# Designing a minibinder for a DUF2059 protein

A tryptophan, the only one in the target's sequence, lies among the largely hydrophobic helices of this binding site. The target is a DUF2059 domain-containing protein from Gammaproteobacteria, and its designed partner is an 82-residue helical minibinder.

Target sequence: MKQLILPLMLLASSPVTMAQEAPIDEMFRVMSMDKQLTGGFEAMLPIVDQITMQNKLDENAKEELKSIFRSWFEQDLEHEKMLNDLKALYMQIFSNSEIREITQFYQSPVGKKFLDNSAFLMQKGAQIGMQEAQSKQFLLMERVKPFLDRHKTDN

Starting binder: SPRKAAYAEAISARVYLDFANIAQLVSFILQKVREAKENGEDVDEAQEEAEEEAEEMNEDHNEAMDEWQEDIIEAAKKDREQ

Here is the predicted structure of the unmutated complex.
């Protein structure tokens, strides 16, 4: 008697938790894609330091501009829509089998390490690129000068 | 496969490039307004012209990103060929 009741209770008690998560949803969960989006935004905010320096804005204006970008990111962007649009894009490119392969990579020790450092690597990579571009800006200006001279009277 | 993970990371990078583009458009407008102030020019007119140019720059960015994204999709499909 107890055996028939127990199997029936187990089936009735867990229908949602026994459902397979869609491969794309599992991938986004394992990657913490919502946190990656936020971390990527925060890693890009130092570009404001460059903007404010180039436009001679003071420290108060710099922090105000960062606050404006944060408010826009947090309040105006539709985060769930962006994540769903990203899921659709991934599914346009990858099959469910391939999405599972990607998920397995990010569950590996090196994949987890990459995820844990993704925002830091983006920030430092951007700094490396900006530093190199700044140190070579004179060479770019030398290349551009003949073009500017040829077009200085076009408007 | 690390290579398939690399394609996924490339797709996600579009989101960050779009954020950087918007920040650069804001910088462009601020620069044009500041230059007008320093030169004693009409600031409202300079802002309107800069906003129109920024819109064109944004369209160019979106076109370039669409082409880049199409290239990634095509590369991923070639990796899946038999």
């Amino acid at each position: 008697m107890k055996q028939l009741i127990l199997p029936l209770m187990l089936l009735a008690s867990s229908p949602v938790t026994m459902a397979q998560e869609a491969p794309i949803d599992e991938m986004f969960r394992v990657m913490s894609m919502d946190k990656q989006l936020t971390g990527g935004f925060e890693a890009m905010l130092p570009i404001v330091d460059q903007i404010t320096m180039q436009n001679k804005l003071d420290e108060n204006a710099k922090e105000e501009l960062k606050s404006i970008f944060r408010s826009w990111f947090e309040q105006d962007l539709e985060h769930e829509k962006m994540l769903n649009d990203l899921k659709a894009l991934y599914m346009q490119i990858f099959s469910n089998s391939e999405i599972r392969e990607i998920t397995q990579f990010y569950q590996s020790p090196v994949g987890k390490k990459f995820l844990d450092n993704s925002a830091f690597l983006m920030q430092k990579g951007a700094q490396i690129g900006m530093q190199e571009a700044q140190s070579k800006q004179f060479l770019l200006m030398e290349r551009v000068k003949p073009f500017l001279d040829r077009h200085k009277t076009d408007n | 496969s690390p290579r398939k993970a690399a394609y996924a990371e490339a797709i996600s990078a579009r989101v960050y490039l779009d954020f950087a583009n918007i920040a650069q458009l804001v910088s462009f407008i601020l620069q044009k307004v500041r230059e007008a102030k320093e030169n004693g020019e009409d600031v409202d007119e300079a802002q309107e012209e800069a906003e129109e140019e920024a819109e064109e720059m944004n369209e160019d960015h979106n076109e370039a990103m669409d082409e880049w994204q199409e290239d990634i999709i095509e590369a991923a499909k070639k990796d899946r060929e038999q």

All structures and outcomes here are computed predictions, plausible but untested by experiment. Each step mutates the template, meaning the best binder so far, and target residues are always identified as such.

## Step 1: Ile11 to Tyr and Ser27 to Leu

Does binding survive these two first-helix mutations intact?

Result: No, it is predicted to weaken. In the template, Ile11 nestles among the target's Leu89, Tyr90, Ile93 and Phe94, while Ser27 meets target Ile51. The variant cannot be placed reliably, so contacts cannot show which mutation is responsible.

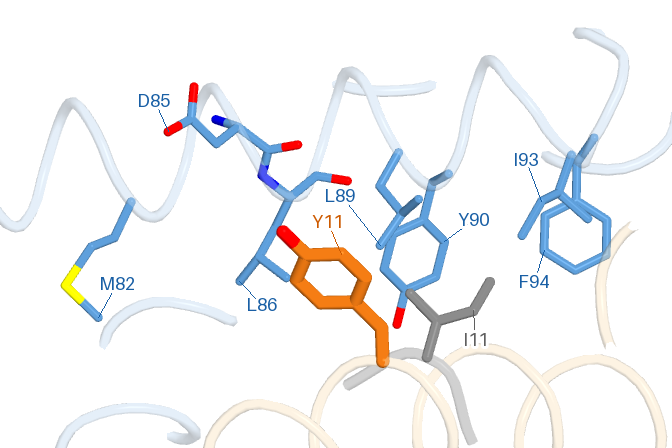
Ile11 to Tyr is overlaid on the template's pose near target Leu89, Tyr90, Ile93 and Phe94, with the old side chain gray, the new one orange and target residues blue. Here and below, any dashes link polar atoms that lie close in one sampled model; only those that persist from model to model count as bonds in the text.

## Step 2: Glu59 to Asp

Does shortening this second-helix side chain leave binding intact?

Result: Yes, predicted binding is essentially untouched. Neither acid makes lasting contact with the target, which probably explains the indifference.

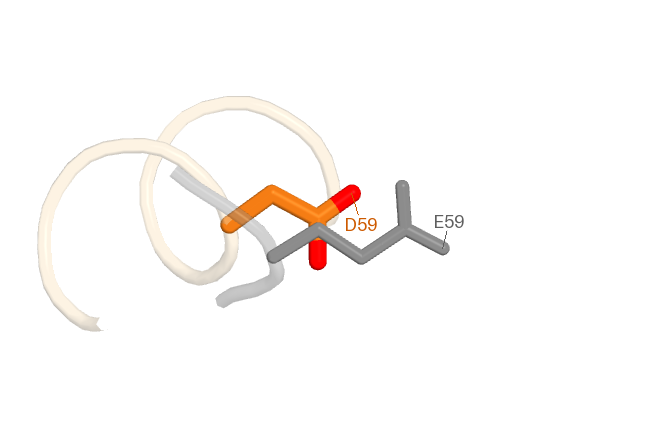
Glu59 to Asp is shown with no target residue close enough to draw.

## Step 3: Ala8 to Ser and Ile73 to Val

Would this pair be a gain or a loss for binding?

Result: Neither one, as modelled. Ser8 adds a side-chain hydrogen bond to target Tyr90 but gives up alanine's contact with target Phe94. On the second helix, Val73 reaches target Ile93 as isoleucine does.

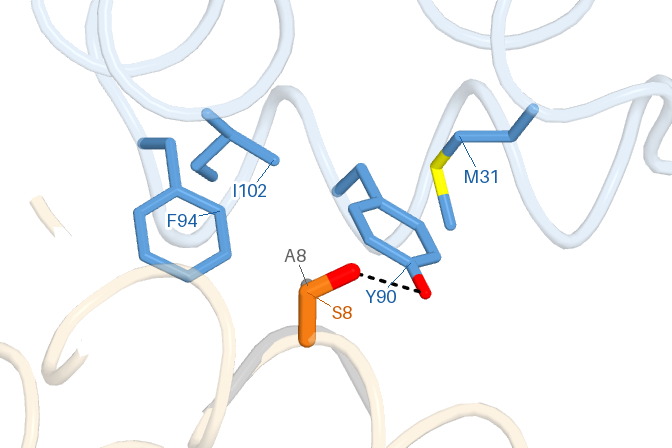
Ala8 to Ser appears among target Met31, Tyr90, Phe94 and Ile102.

## Step 4: Glu9 to Lys and Gln69 to Ser

True or false: this variant binds less tightly than the template?

Result: False; predicted binding is roughly equal. The template's Glu9 hydrogen-bonds to target Tyr106, and its Gln69 rests against target Leu89. The variant's placement is uncertain, so this is weak evidence that either contact is dispensable.

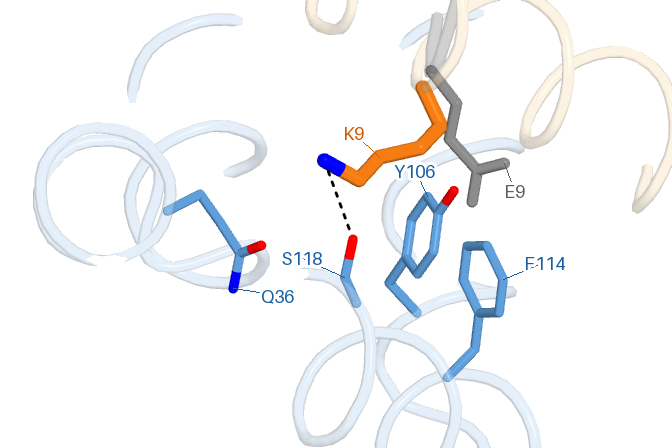
Glu9 to Lys is shown near target Gln36, Tyr106, Phe114 and Ser118.

## Step 5: Ile11 to Ser

Does binding survive a small polar residue here?

Result: Yes, it is predicted to stay intact. Of isoleucine's hydrophobic partners, serine keeps only target Leu89. Extensive packing at this position therefore seems unnecessary.

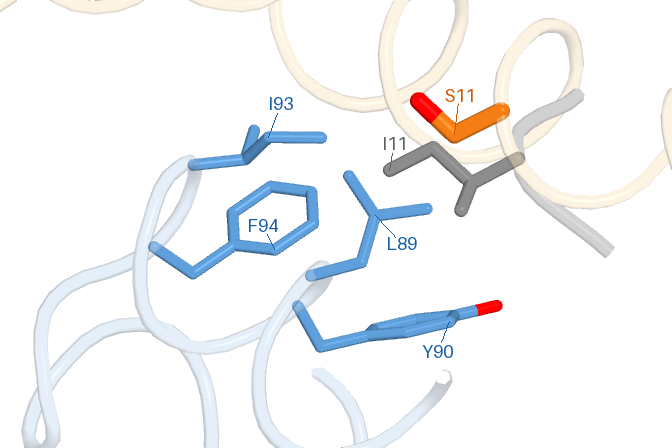
Ile11 to Ser faces target Leu89, Tyr90, Ile93 and Phe94.

## Step 6: Ile11 to Phe and Val15 to Met

Do these larger hydrophobic residues leave binding intact?

Result: Yes, computed binding hardly changes. Phe11 keeps isoleucine's partners except target Phe94, while position 15 shifts from target Leu86 to Leu37. The added bulk seems only to trade contacts, and the starting binder remains the template.

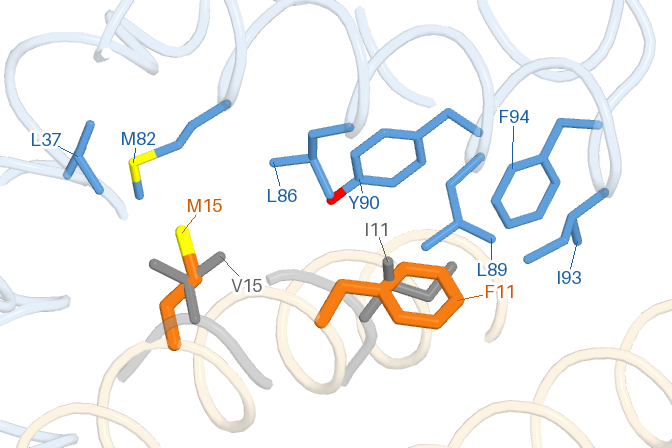
Ile11 to Phe and Val15 to Met appear with target Leu37, Leu86, Leu89, Tyr90 and Phe94.

## Step 7: Ser12 to Lys

Would lysine at this first-helix position be a gain or a loss?

Result: A large predicted gain. Serine hydrogen-bonds to target Tyr90, whereas lysine lies along target Met33 and hydrogen-bonds to the target's Gln36 and Ser118. Its long carbon chain likely covers hydrophobic surface while delivering an amino group to polar partners. This variant becomes the template.

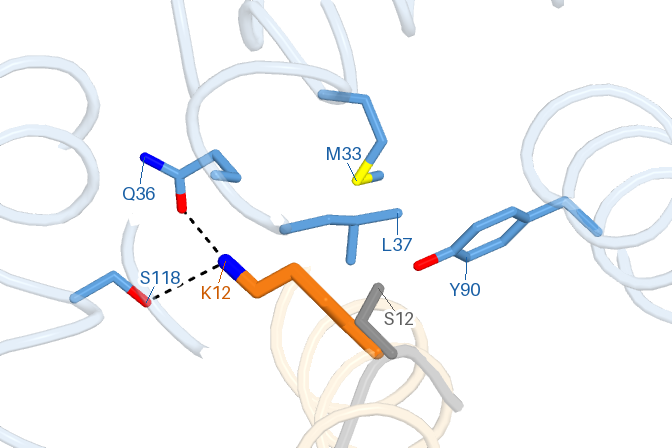
Ser12 to Lys sits among target Met33, Gln36, Tyr90 and Ser118.

## Step 8: Val15 to Ser

True or false: the Ser15 variant binds less tightly than the template?

Result: True, it is predicted to bind less tightly. In this template, valine presses against target Leu37. Serine only grazes that leucine, and binder Tyr16 loses contact with it too, suggesting that this patch needs a nonpolar partner.

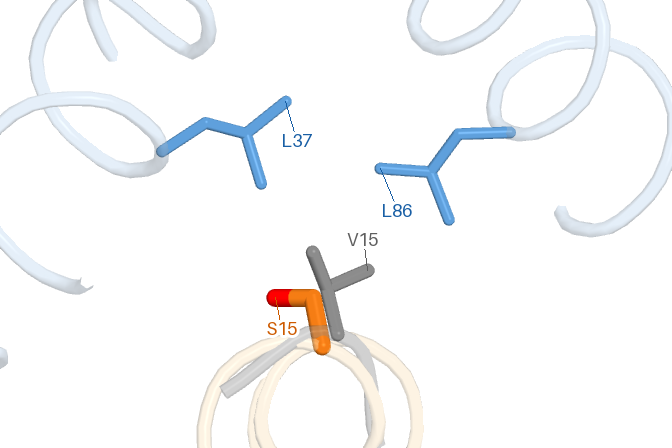
Val15 to Ser is shown beside target Leu37 and Leu86.

## Step 9: Lys4 to Thr

Does binding survive this mutation near the start of the first helix intact?

Result: No, modelled binding weakens. Lysine runs alongside the target's Glu98, Glu101 and Ile102, forming a salt bridge to Glu101. Threonine touches target Phe94 and Ile102 but neither glutamate, and binder Ser1 loses its backbone hydrogen bond to target Glu101. Lost reach or lost charge could be responsible.

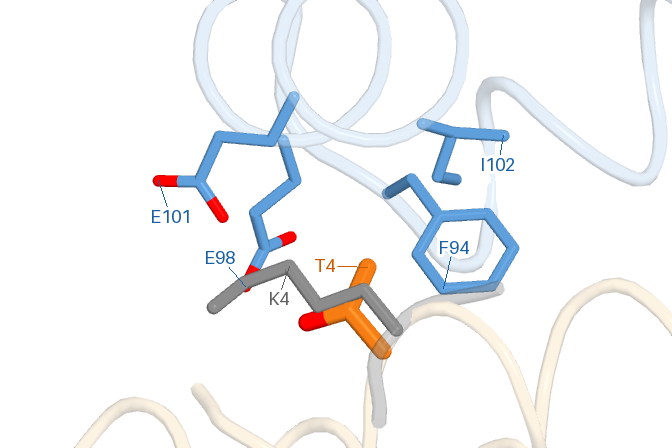
Lys4 to Thr appears with target Phe94, Glu98, Glu101 and Ile102.

## Step 10: Ile22 to Ala and Ala23 to Ile

Does swapping these neighbors leave binding intact?

Result: Yes, and it improves predicted binding. Ala22 still touches target Trp72. Where Ala23 meets only target Phe69, isoleucine also reaches the target's Met44, Leu45 and Ile47. Filling this hydrophobic pocket plausibly helps, although neither mutation is tested alone. Both enter the template.

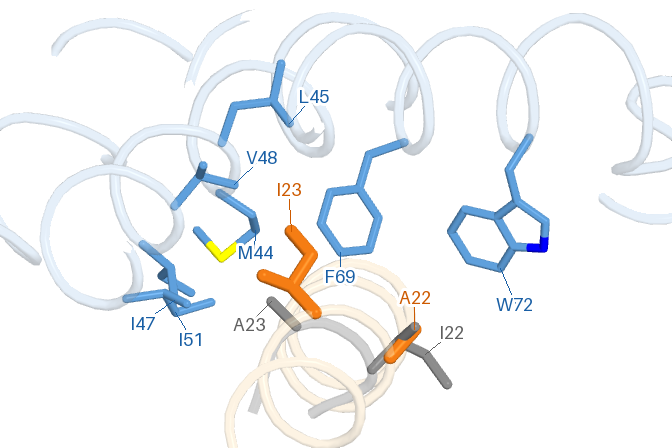
Ile22 to Ala and Ala23 to Ile face target Met44, Leu45, Ile47, Phe69 and Trp72.

## Step 11: Arg34 to Ala

Would trimming this side chain, late in the first helix, be a gain or a loss?

Result: Neither one, by prediction. Alanine forfeits hydrogen bonds to target Asn55 and the backbone of target Gln54. It also removes a positive charge near target Lys56, which may offset the loss. The template keeps arginine.

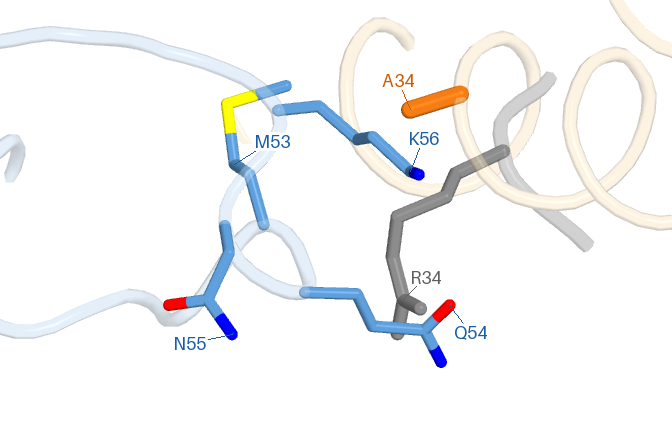
Arg34 to Ala is shown near target Gln54, Asn55 and Lys56.

## Step 12: Lys12 to His

True or false: the His12 variant binds less tightly than the template?

Result: True, it is expected to bind less tightly. Histidine retains target Met33 and adds target Leu86, but its hydrogen bond goes to the target's Tyr90 instead of Gln36. The ring probably lacks lysine's reach, and it is usually uncharged.

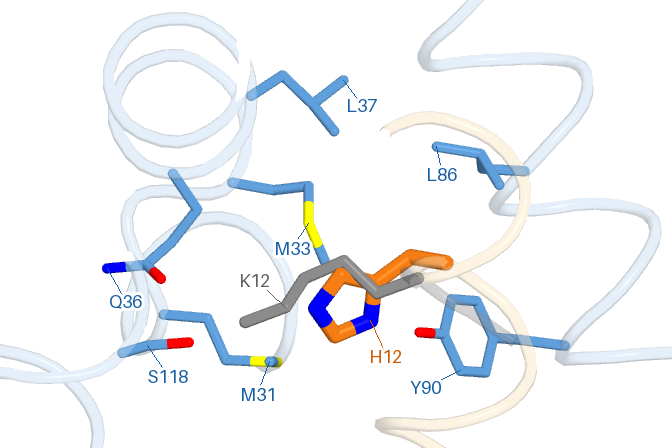
Lys12 to His sits among target Met33, Gln36, Leu86 and Tyr90.

## Step 13: Lys4 to Leu

Does binding survive leucine at this position?

Result: Yes, predicted binding stays intact. Leucine loses the salt bridge but still lies against the target's Glu98, Glu101 and Ile102, and adds target Phe94. Set beside threonine in step 9, this suggests that reach and packing matter more than charge. Lysine stays in the template.

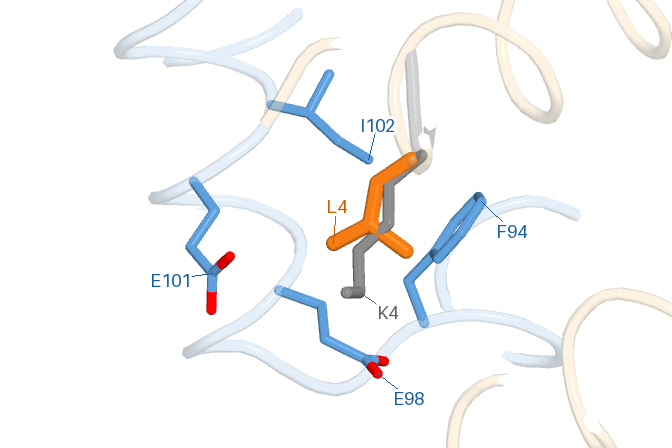
Lys4 to Leu appears with target Phe94, Glu98, Glu101 and Ile102.

## Step 14: Lys12 to Asn

Does a short amide here leave binding intact?

Result: No, it severely impairs predicted binding. Asparagine keeps target Met33 but, like serine and histidine, bonds to the target's Tyr90 rather than Gln36. Farther away, binder Ile23 loses target Leu45, and binder Arg34 loses its hydrogen bond to target Asn55. Lysine's length, perhaps with its charge, again appears important.

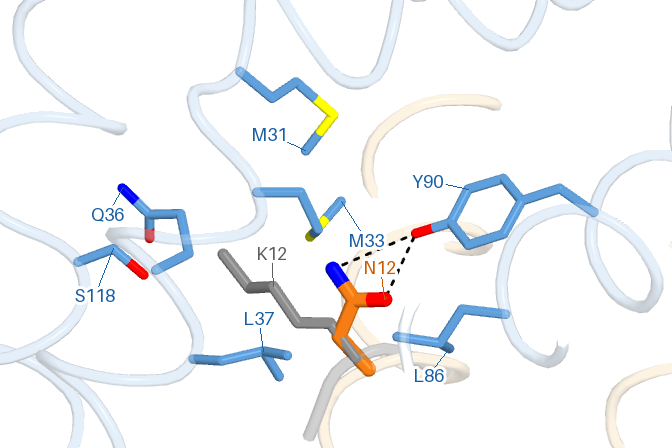
Lys12 to Asn is shown among target Met33, Gln36, Tyr90 and Ser118.

## Step 15: Glu9 to Lys and Ile23 to Trp

Would this pair be a gain or a loss for binding?

Result: A large computed loss. Lys9 gives up glutamate's contacts with target Tyr106 and Phe114. Trp23 keeps isoleucine's partners and adds target Phe41 and Ile51, while the binder's first two residues lose contacts. The ring may overfill the pocket, since Lys9 seems tolerated in step 4, but that evidence is uncertain and neither mutation is isolated.

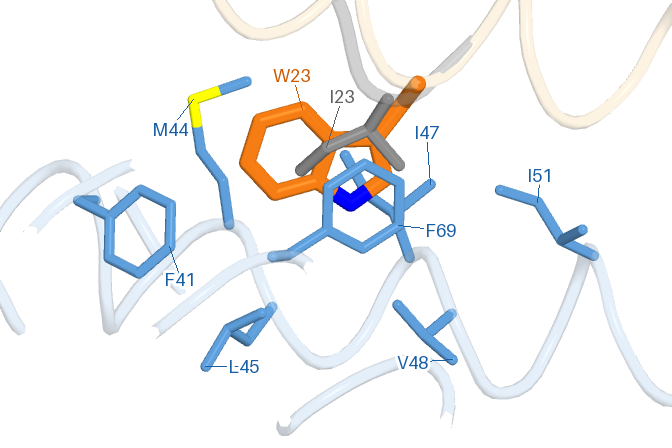
Ile23 to Trp faces target Phe41, Met44, Leu45, Ile47, Ile51 and Phe69.

## Step 16: Ser27 to Gly

True or false: the Gly27 variant binds less tightly than the template?

Result: False; it is predicted to bind more tightly. Serine rests on target Ile51, whereas glycine only brushes target Ile51 and Asn55. The contacts do not explain the gain, though removing the side chain might let the helix settle more comfortably. Gly27 joins the template.

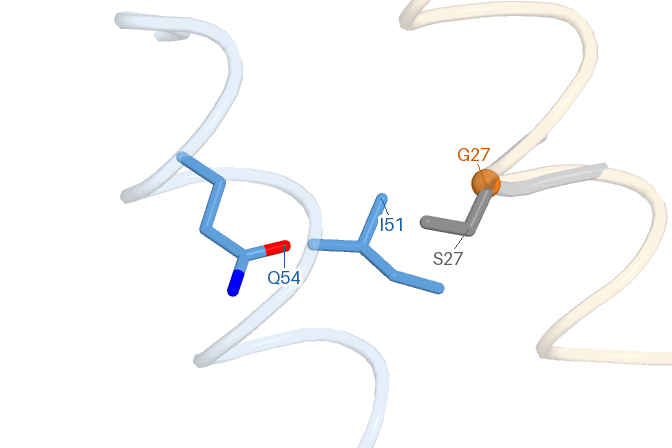
Ser27 to Gly is shown beside target Ile51 and Gln54.

## Step 17: Ala8 to Ile

Does binding survive a bulkier residue here?

Result: Yes, modelled binding is about the same. Isoleucine keeps target Tyr90 and Ile102 and adds target Met27, Met31, Phe94 and Tyr106. Losses elsewhere, including binder Ile11 against target Ile93, may cancel the benefit. Alanine stays.

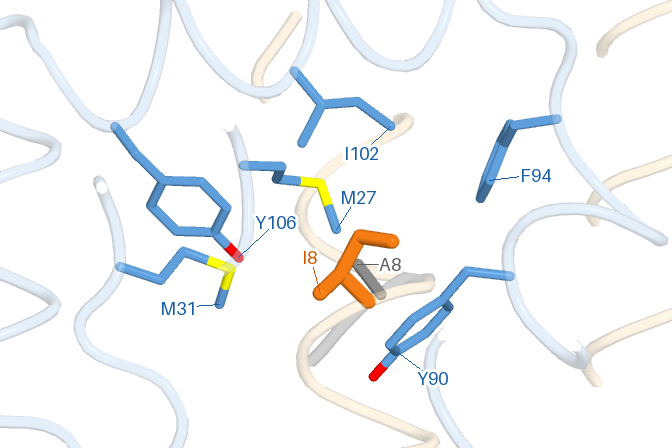
Ala8 to Ile sits among target Met27, Met31, Tyr90, Phe94, Ile102 and Tyr106.

## Step 18: Tyr16 to Trp

Does a larger aromatic ring midway along the first helix leave binding intact?

Result: Yes, predicted binding is essentially untouched. Both residues hydrogen-bond to the backbone of target Gln36 and cover target Gly40 and Met122. Tryptophan trades the target's Leu37 for its Ser118 and Ala119, apparently an even exchange, so tyrosine remains.

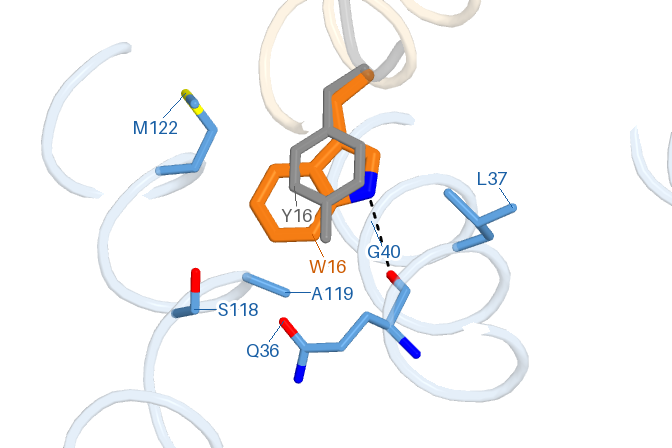
Tyr16 to Trp appears with target Gln36, Leu37, Gly40, Ser118, Ala119 and Met122.

## The final design

The best design is the template from step 16, carrying Ser12 to Lys, Ile22 to Ala, Ala23 to Ile and Ser27 to Gly. It is predicted to bind far better than the starting binder, with a confidently modelled interface.

Final binder: SPRKAAYAEAIKARVYLDFANAIQLVGFILQKVREAKENGEDVDEAQEEAEEEAEEMNEDHNEAMDEWQEDIIEAAKKDREQ

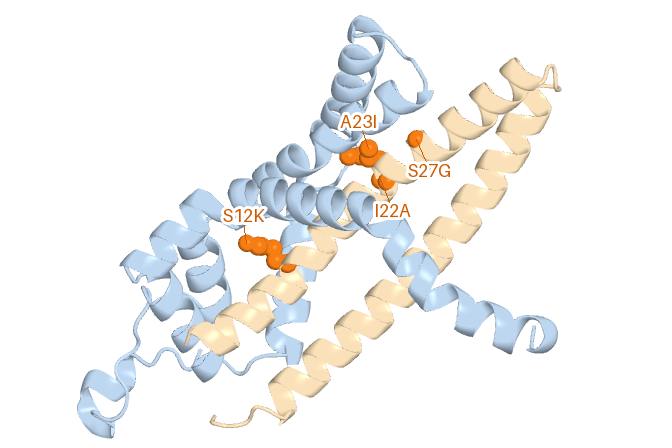
The final complex shows the target in pale blue and the binder in pale orange, with side chains that differ from the start as orange spheres.

## What this target wants from a binder

The predictions favor a long first helix that carries most of the interface. The clearest preference is for lysine at position 12, long enough to pass target Met33 and hydrogen-bond to target Gln36. They also favor a nonpolar residue at 15 against target Leu37, alanine at 22 paired with isoleucine at 23 near target Trp72 and Phe69, and glycine at 27. Position 4 suits lysine or leucine, which reach the target's glutamates, and position 16 accepts tyrosine or tryptophan. Binder Phe19 meets target Phe41 and Phe73, but its importance is untested.

Positions 8, 11 and 34 appear more forgiving, and extra contacts alone do not ensure better predicted binding. The predictions argue against shorter polar residues at 12, serine at 15 and threonine at 4, as well as the pairings of Tyr11 with Leu27 and Lys9 with Trp23.